# Antibody variants against a phage DUF3310 domain protein

The site on this DUF3310 domain-containing protein, from an unclassified Caudoviricetes virus, poses a mixed chemical problem. Its helices carry leucines and tyrosines among charges of both signs, and its loops expose backbone polar groups. An antibody Fv must cover the nonpolar patches without burying the polar ones unpartnered. Every structure and outcome here is computed, and no binding has been measured.

Target: MNKDMVNHPSHYNKGKYEVIDVIEDWRLGFSLGNAIKYIARCEHKGNKKQDLEKAMFYVKRFYEKQIQEPLHEEGYNIKLENVLNDWGLSPMLTLSIYYIYRYALGLEHINIMIEVHRLLSIESEKEE

Starting Fv: VH: QVQLVESGGGVVQPGRSLRLSCAASGFTISDYHMHWVRQTTGKGLEWVAIITADEGRKYYADSVKGRLTISRDNSKNTLYLQMNSLRVEDTALYYCAREDRLPNSSFQEIAIWGQGTMVTVSS VL: DIQMTQSPSTLSASVGDRVTITCRASQSILIILAWYQQKPGKAPNLLIYKASSLHSGVPSRFSGSGSGTEFTLTISSLQPDDFATYYCQQPLDLYTFGQGTRVEIK

In silico complex, binder last:
């Protein structure tokens, strides 16, 4: 598989990462894709608590339904470190993305979503 | 007891191949994420590769992509590192290691190490 | 690529001294940091994970602190058994070790 490194100079590799591109590159399905979306937008859309409650809903849905997402054999091109550097999220939100990323790579069991839900809950309560 | 024993190291010329083995005992290797980590003389530790528990996904450091391949044989409870197109900078002590989930934590870290096997690449 | 930089590279201290080693990440890694100890001729041992949590069997004289980009490993009263090289490691995006800090008994 040829990476198109020639058409993307290094300064473009420091560019903004859109949520949809991250979801697709990490091969996330509907539930975890929506979880990432609401985590990423919660500090920018004027109702952080509501967005986190939506993220928590999708994480809980994923876990309770024991959703299986296929693992792809070829690697994920968008690095976590660049997404986190670009998005600049709070610690709990960053840790939640980290666990979802590890799950997407096959490095975590689905039970990690219990911890993700807990982290999001803690962050949500800070708004009150 | 949990034990990892590496073998297969040696002295080879640049451009040649070598296969390292790591015999695991006291646990089933497919139940854990398994790693290769190398240590260069006087420089330090460098992570090389991981093969994940169960489905066996593989990830590599950029410095070794396309040249080194991690694999395992579950029937022999053995981890492998196939090393092709070896370079002088691949000279290192190569450790086999097991990643553990740590108590009362959602964190996993490399916790069980073998003794290492030495690979020397020189012309 | 997350770079991990330790200081000092070498440290000389006497038994009983308080020893502090620092590790700096090139970007925030939160508390996702581990410390390893490697004694001469031996494999590395995990000391600390999650920046400050002691691994099983690690003496309480070891402690870790920090978050974000700056981390410290402290040995409150150096013992002869603590003569070793210490590495920090980030497991946030795959794995990167610091270059190591060698602690020598003065």
């Amino acid at each position: 598989m040829n990476k198109d490194m020639v058409n993307h100079p290094s300064h473009y590799n420091k560019g903004k990462y859109e949520v949809i591109d991250v979801i697709e590159d990490w091969r996330l399905g509907f539930s975890l894709g929506n979880a990432i979306k609401y985590i990423a937008r919660c500090e920018h859309k004027g109702n952080k608590k509501q967005d986190l409650e939506k993220a928590m809903f999708y994480v809980k849905r994923f876990y309770e339904k024991q959703i299986q997402e296929p693992l792809h054999e070829e690697g994920y091109n968008i690095k976590l470190e660049n997404v986190l550097n670009d998005w600049g999220l709070s610690p709990m939100l960053t840790l939640s993305i980290y666990y979802i990323y590890r799950y997407a790579l096959g490095l975590e069991h689905i039970n990690i979503m219990i911890e993700v839900h807990r982290l999001l809950s803690i962050e949500s309560e800070k708004e009150e | 007891q949990v034990q990892l024993v590496e073998s297969g190291g040696g002295v080879v010329q640049p451009g040649r191949s070598l296969r390292l083995s790591c015999a695991a005992s006291g646990f089933t290797i497919s139940d854990y994420h398994m790693h290769w980590v190398r240590q260069t003389t006087g420089k330090g530790l460098e992570w090389v590769a991981i093969i994940t528990a169960d489905e066996g996904r593989k990830y590599y450091a950029d410095s070794v992509k396309g040249r080194l391949t991690i694999s395992r044989d579950n029937s022999k409870n053995t981890l492998y590192l196939q090393m092709n197109s070896l370079r002088v900078e691949d000279t290192a002590l190569y450790y086999c290691a097991r990643e553990d989930r740590l108590p009362n934590s959602s964190f996993q870290e490399i916790a069980i190490w073998g003794q290492g096997t030495m690979v020397t690449v020189s012309s | 690529d997350i770079q991990m930089t330790q200081s000092p590279s070498t440290l000389s201290a006497s038994v009983g001294d308080r020893v502090t080693i620092t590790c700096r990440a090139s970007q925030s890694i939160l508390i996702i940091l581990a410390w390893y100890q490697q004694k001469p001729g031996k494999a590395p041992n995990l000391l600390i994970y999650k920046a400050s949590s002691l691994h099983s069997g690690v003496p309480s004289r070891f402690s870790g602190s920090g978050s974000g980009t700056e981390f410290t490993l402290t040995i409150s009263s150096l013992q002869p058994d603590d003569f070793a090289t210490y590495y920090c490691q980030q497991p946030l995006d795959l794995y990167t070790f610091g270059q190591g800090t060698r602690v020598e008994i003065k």

Heavy and light chain residues carry the prefixes H: and L:, and unprefixed residues belong to the target. Numbering is sequential along each chain. Each variant is compared with the baseline, the best design up to that point.

## 1. H:33 and H:54

Changing H:histidine 33 to asparagine and H:aspartate 54 to arginine is predicted to improve binding. In CDR-H1, H:Asn33 keeps the hydrogen bond to the Leu107 backbone but gives up the histidine's packing. In CDR-H2, the aspartate has no stable contact, whereas H:Arg54 bonds to the backbone of Tyr103 and Glu108 and rests on Tyr103 and Gly106. A long hydrogen-bond donor plausibly suits these backbone carbonyls, although neither change is tested alone. Both enter the baseline.

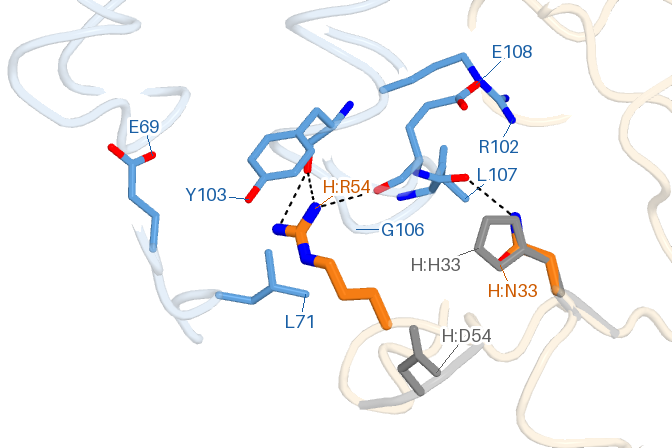
H:Asn33 and H:Arg54 (orange) with the old side chains (gray) laid onto the new pose, near target Tyr103, Leu107 and Glu108 (blue). Throughout, dashed lines are the polar contacts of just the one model drawn; the description keeps to bonds found in a majority of the models.

## 2. H:107, L:91 and L:92

A variant combining H:phenylalanine 107 to isoleucine, L:proline 91 to arginine and L:leucine 92 to tyrosine outperforms the baseline in silico. In CDR-H3, packing by H:107 moves from Tyr98 to Tyr99. In CDR-L3, L:Tyr92 covers Leu80, Leu84 and Tyr98, where the leucine meets Leu80 and Glu81. L:Arg91 keeps its backbone bond to Tyr98, adds one to Arg102 and pairs with Glu108, though it sits near the like charge of Arg102. The heavy chain loses its salt bridges to Arg102 and Glu108. Better nonpolar coverage may contribute, but the effects cannot be separated. All three changes are kept.

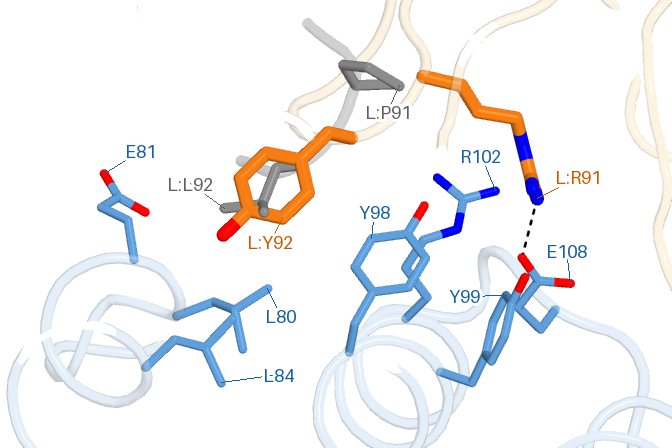
The changes to L:Arg91 and L:Tyr92, with Leu80, Leu84, Tyr98, Arg102 and Glu108.

## 3. H:55

Predicted affinity rises when H:glutamate 55 is changed to glycine. The CDR-H2 glutamate lies against Pro70 and Leu71 and bonds to the Leu71 backbone, while glycine only grazes Leu71. Lost contacts do not explain a gain. Removing an acid near Glu69, or allowing the loop more backbone freedom, might. The glycine joins the baseline.

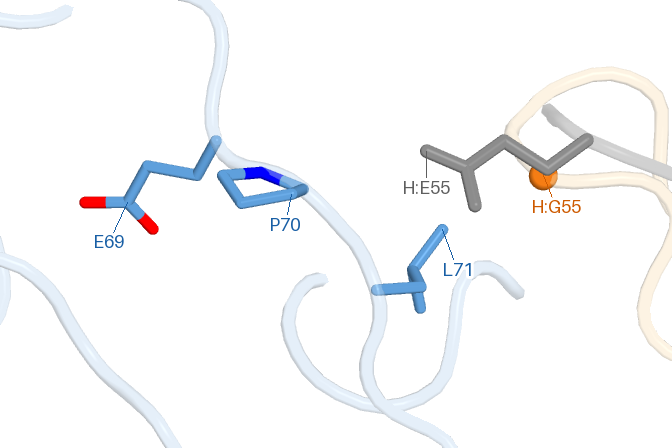
The change to H:Gly55, beside Glu69, Pro70 and Leu71.

## 4. L:27 and L:92

Changing L:glutamine 27 to lysine and L:tyrosine 92 to asparagine is predicted to be tolerated, without gain. The CDR-L1 lysine turns a faint contact with Glu81 into a salt bridge. The small, polar asparagine leaves Leu80 and Leu84 and hardly reaches Tyr98. The two effects may cancel, and the baseline stands.

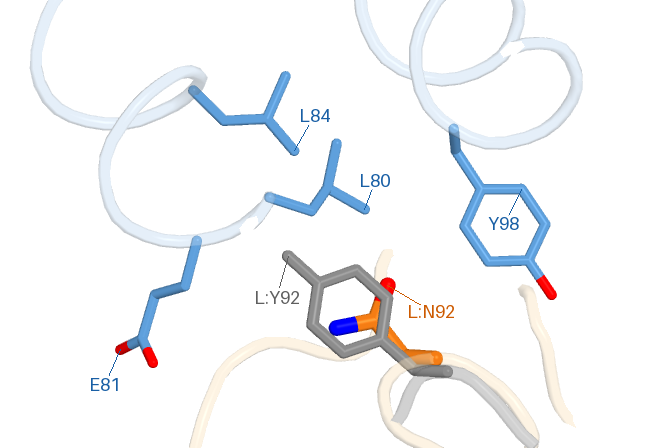
The change to L:Asn92, with Leu80, Glu81, Leu84 and Tyr98.

## 5. H:57

The change of H:arginine 57 to glutamate is expected to hurt. Both side chains pack against Leu71, but only the CDR-H2 arginine bonds to the His72 backbone. A carboxylate cannot donate to a backbone carbonyl, which probably accounts for the loss. The arginine stays.

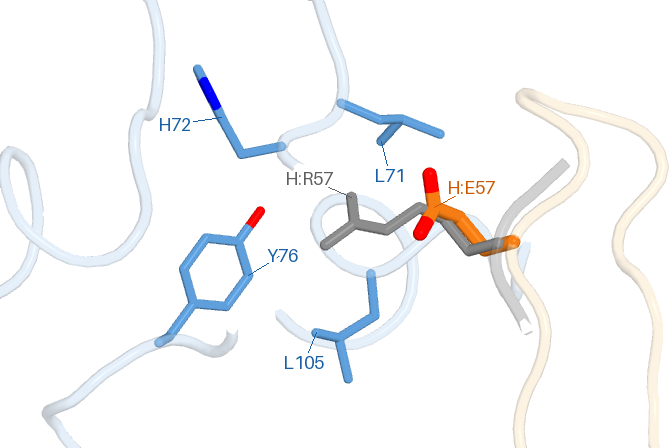
The change to H:Glu57, with Leu71, His72, Tyr76 and Leu105.

## 6. H:101

Changing H:arginine 101 to leucine leaves predicted affinity about level. The CDR-H3 arginine only brushes Asn111, and leucine packs against it. Nonpolar contact with this polar residue appears to add little, and the change is not adopted.

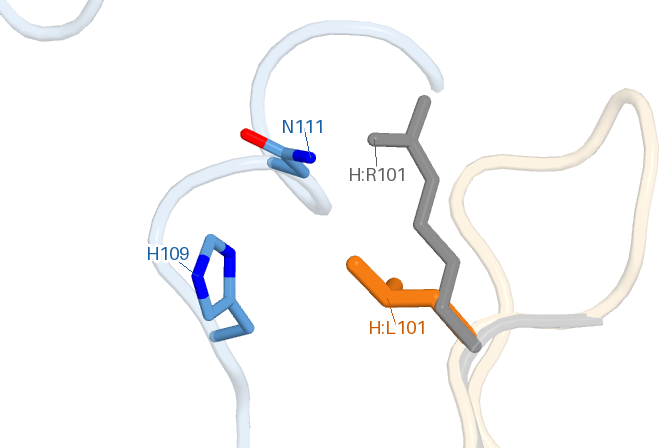
The change to H:Leu101, near His109 and Asn111.

## 7. H:50, H:108 and L:95

Together, H:isoleucine 50 to methionine, H:glutamine 108 to serine and L:tyrosine 95 to phenylalanine are predicted to impair binding. Methionine preserves the packing on Leu107, and serine loses only a marginal contact with His109. Phenylalanine lacks the hydroxyl through which L:Tyr95, in CDR-L3, bonds to Arg102. That loss is a plausible cause, though not an isolated one. None is kept.

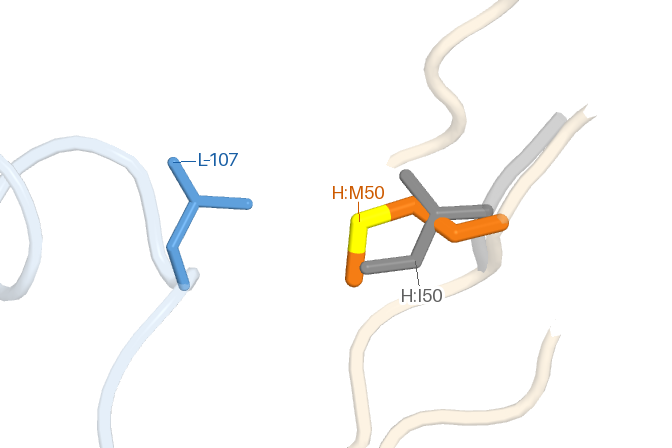
The change to H:Met50, beside Leu107.

## 8. L:31

The change of L:isoleucine 31 to valine is neutral in silico. The shorter CDR-L1 side chain nearly loses touch with Leu95, suggesting that this packing contributes little. The baseline retains isoleucine.

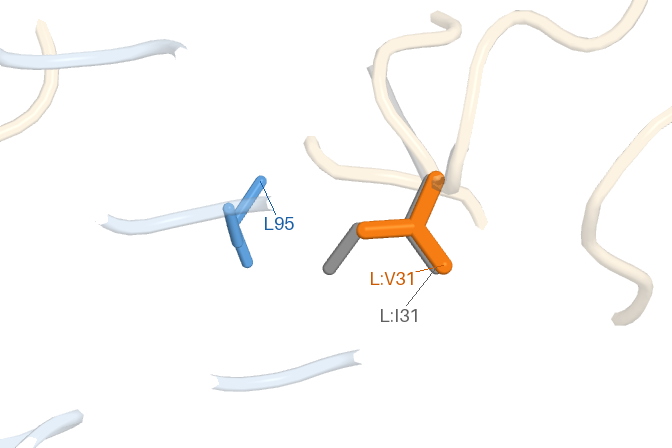
The change to L:Val31, beside Leu95.

## 9. H:106

Predicted affinity holds steady on changing H:serine 106 to leucine. This CDR-H3 position trades a hydrogen bond to the Asn111 backbone for packing on Asn111, Ile114 and Glu115. The two seem of similar value on this partly polar surface, and serine remains.

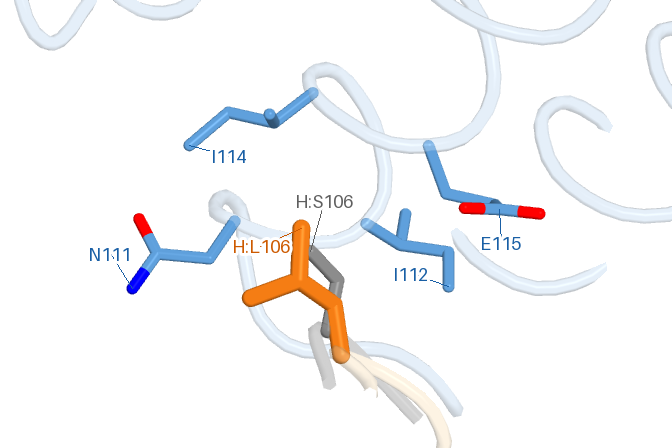
The change to H:Leu106, with Asn111, Ile112, Ile114 and Glu115.

## 10. H:57, H:101 and L:92

The variant with H:arginine 57 to tryptophan, H:arginine 101 to glutamine and L:tyrosine 92 to serine underperforms in silico. Tryptophan spreads over Leu71, His72 and Leu105 but lacks the bond to the His72 backbone. Glutamine gains a hydrogen bond to Asn111, while serine abandons most of the tyrosine's nonpolar patch. Either loss could be responsible, and the variant is dropped.

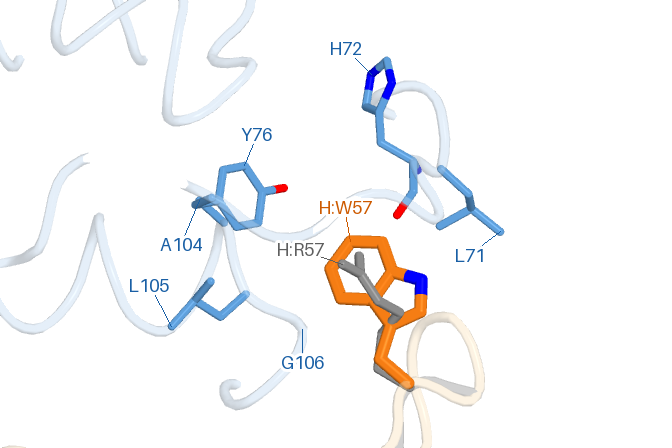
The change to H:Trp57, with Leu71, His72 and Leu105.

## 11. H:107

Changing H:isoleucine 107 to asparagine is predicted to be tolerated. A hydrogen bond to Tyr99 replaces packing against it, consistent with a tyrosine offering both a ring and a hydroxyl. With no gain, the baseline is unchanged.

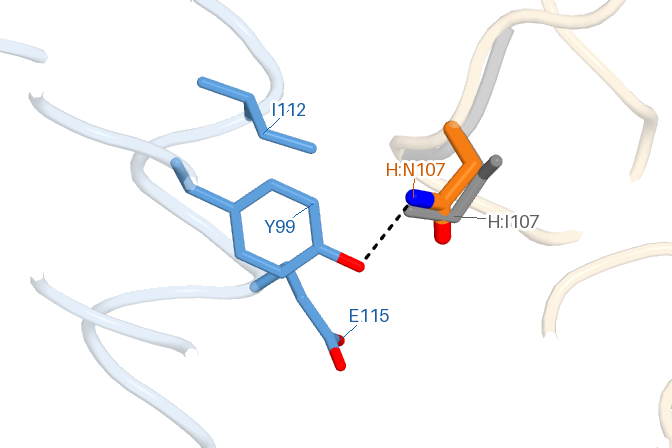
The change to H:Asn107, with Tyr99, Ile112 and Glu115.

## 12. H:52, H:57 and L:30

Predicted affinity falls sharply with H:threonine 52 to glutamate, H:arginine 57 to tyrosine and L:leucine 30 to valine. The glutamate keeps contact with Gly106 but loses Leu107, and brings charge to a nonpolar spot. Tyrosine packs along Leu71, His72 and Glu73, bonding to the backbone of Leu71 instead of His72. Valine, in CDR-L1, gives up Tyr98 for Pro91. Disturbing CDR-H2 at two points may explain much of the drop, but no change is isolated. All are discarded.

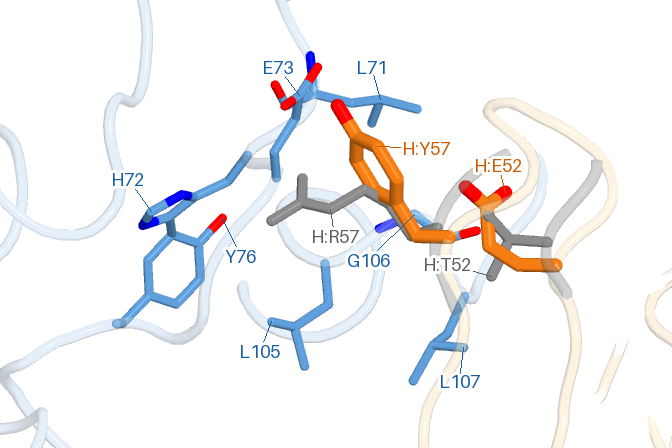
The changes to H:Glu52 and H:Tyr57, with Leu71, His72, Gly106 and Leu107.

## 13. H:50, H:57 and L:30

The combination of H:isoleucine 50 to leucine, H:arginine 57 to glycine and L:leucine 30 to arginine is predicted to be severely damaging. The complex cannot be modelled reliably, so the new contacts are unknown. Glycine removes the side chain that holds Leu71 and His72, and arginine puts charge where leucine meets Thr94, Leu95 and Tyr98. Either may matter, as may the altered shape beside Leu107. The baseline stands.

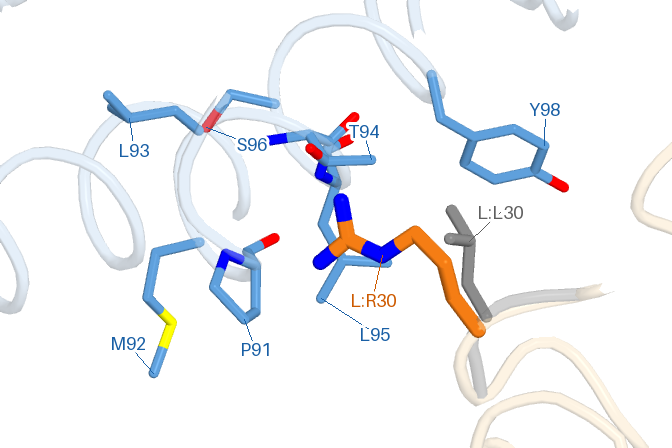
The change to L:Arg30, laid onto the baseline pose near Thr94, Leu95 and Tyr98.

## 14. L:30 and L:50

Changing L:leucine 30 to isoleucine and L:lysine 50 to arginine has little effect on predicted binding. Isoleucine retains only the Thr94 contact. In CDR-L2, arginine preserves the salt bridge to Glu115 and adds a hydrogen bond to Tyr99, while remaining near the like charge of Arg118. Either base appears to serve, and neither change is retained.

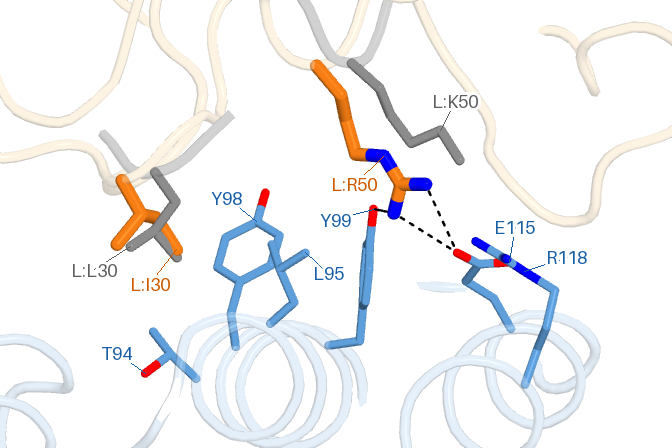
The changes to L:Ile30 and L:Arg50, with Thr94, Tyr99, Glu115 and Arg118.

## 15. H:52, H:59 and H:101

A variant carrying H:threonine 52 to valine, H:tyrosine 59 to proline and H:arginine 101 to histidine is expected to hurt binding. Valine keeps Leu107 but loses Gly106, and histidine makes no lasting contact. Proline forfeits the tyrosine's bond to the Leu105 backbone and its packing on Leu107. H:Ile50 also leaves Leu107, and H:Arg57 leaves Leu71 and His72, suggesting a wider shift of CDR-H2. The variant is set aside.

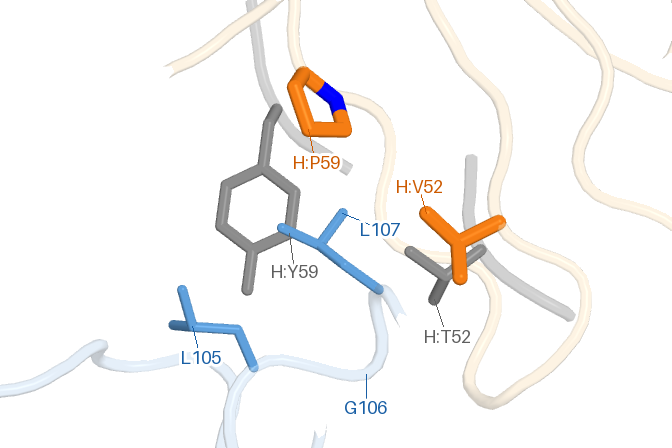
The changes to H:Val52 and H:Pro59, with Leu105, Gly106 and Leu107.

## 16. L:30 and L:32

With L:leucine 30 to aspartate and L:isoleucine 32 to proline, the design performs much like the baseline in silico. Aspartate keeps only a slight contact with Thr94. Proline adds Leu95 to the isoleucine's contact with Tyr98, and L:Ile31 moves from Leu95 to Tyr98. CDR-L1 seems able to redistribute its packing. Neither change is adopted.

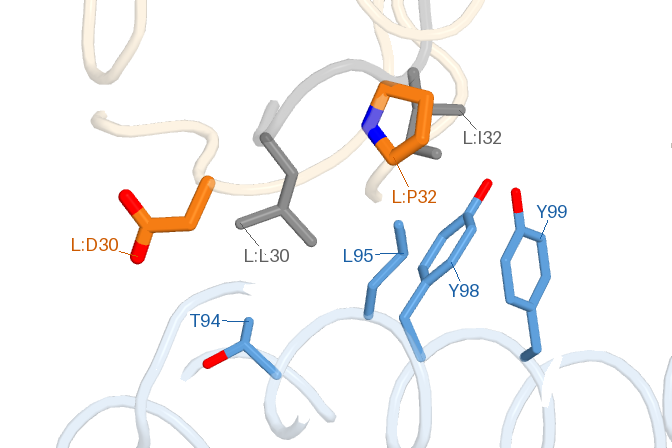
The changes to L:Asp30 and L:Pro32, with Thr94, Leu95 and Tyr98.

## The final design and what the target favors

Variant 3 is the best overall. It carries H:Asn33, H:Arg54, H:Gly55, H:Ile107, L:Arg91 and L:Tyr92, has a confidently modelled interface, and far outperforms the starting Fv in silico.

Final Fv: VH: QVQLVESGGGVVQPGRSLRLSCAASGFTISDYNMHWVRQTTGKGLEWVAIITARGGRKYYADSVKGRLTISRDNSKNTLYLQMNSLRVEDTALYYCAREDRLPNSSIQEIAIWGQGTMVTVSS VL: DIQMTQSPSTLSASVGDRVTITCRASQSILIILAWYQQKPGKAPNLLIYKASSLHSGVPSRFSGSGSGTEFTLTISSLQPDDFATYYCQQRYDLYTFGQGTRVEIK

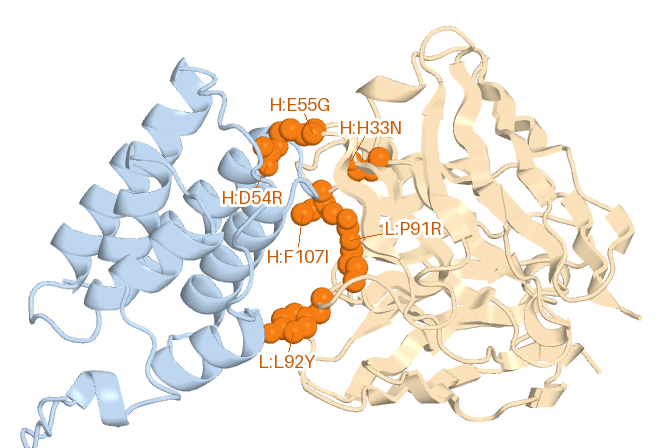
The final complex, with the target in pale blue, the binder in pale orange and side chains that differ from the start as orange spheres.

The predictions favor hydrogen-bond donors directed at the target's backbone. The clearest case is H:Arg57 at His72, since every variant replacing it underperforms, although only glutamate is tested alone. H:Arg54 reaches Glu69 and Tyr103 in the final model, H:Tyr59 reaches Leu105, and H:Asn33 reaches Leu107. H:Ile50 and H:Thr52 pack around Leu107, and glycine is preferred to glutamate at H:55.

On the helices, the favored design places an aromatic ring at L:92 over Leu80, Leu84 and Tyr98, and a base at L:50 beside Glu115. The L:Arg91 backbone bonds to Tyr98 and Arg102, and the L:Tyr95 hydroxyl to Arg102. CDR-L1 packing and positions H:101, H:106 and H:107 appear more permissive.

The predictions argue against acids at H:55 and H:57. With less certainty, because the changes come in combination, they also disfavor glutamate at H:52, proline at H:59, arginine at L:30 and removal of the L:Tyr95 hydroxyl.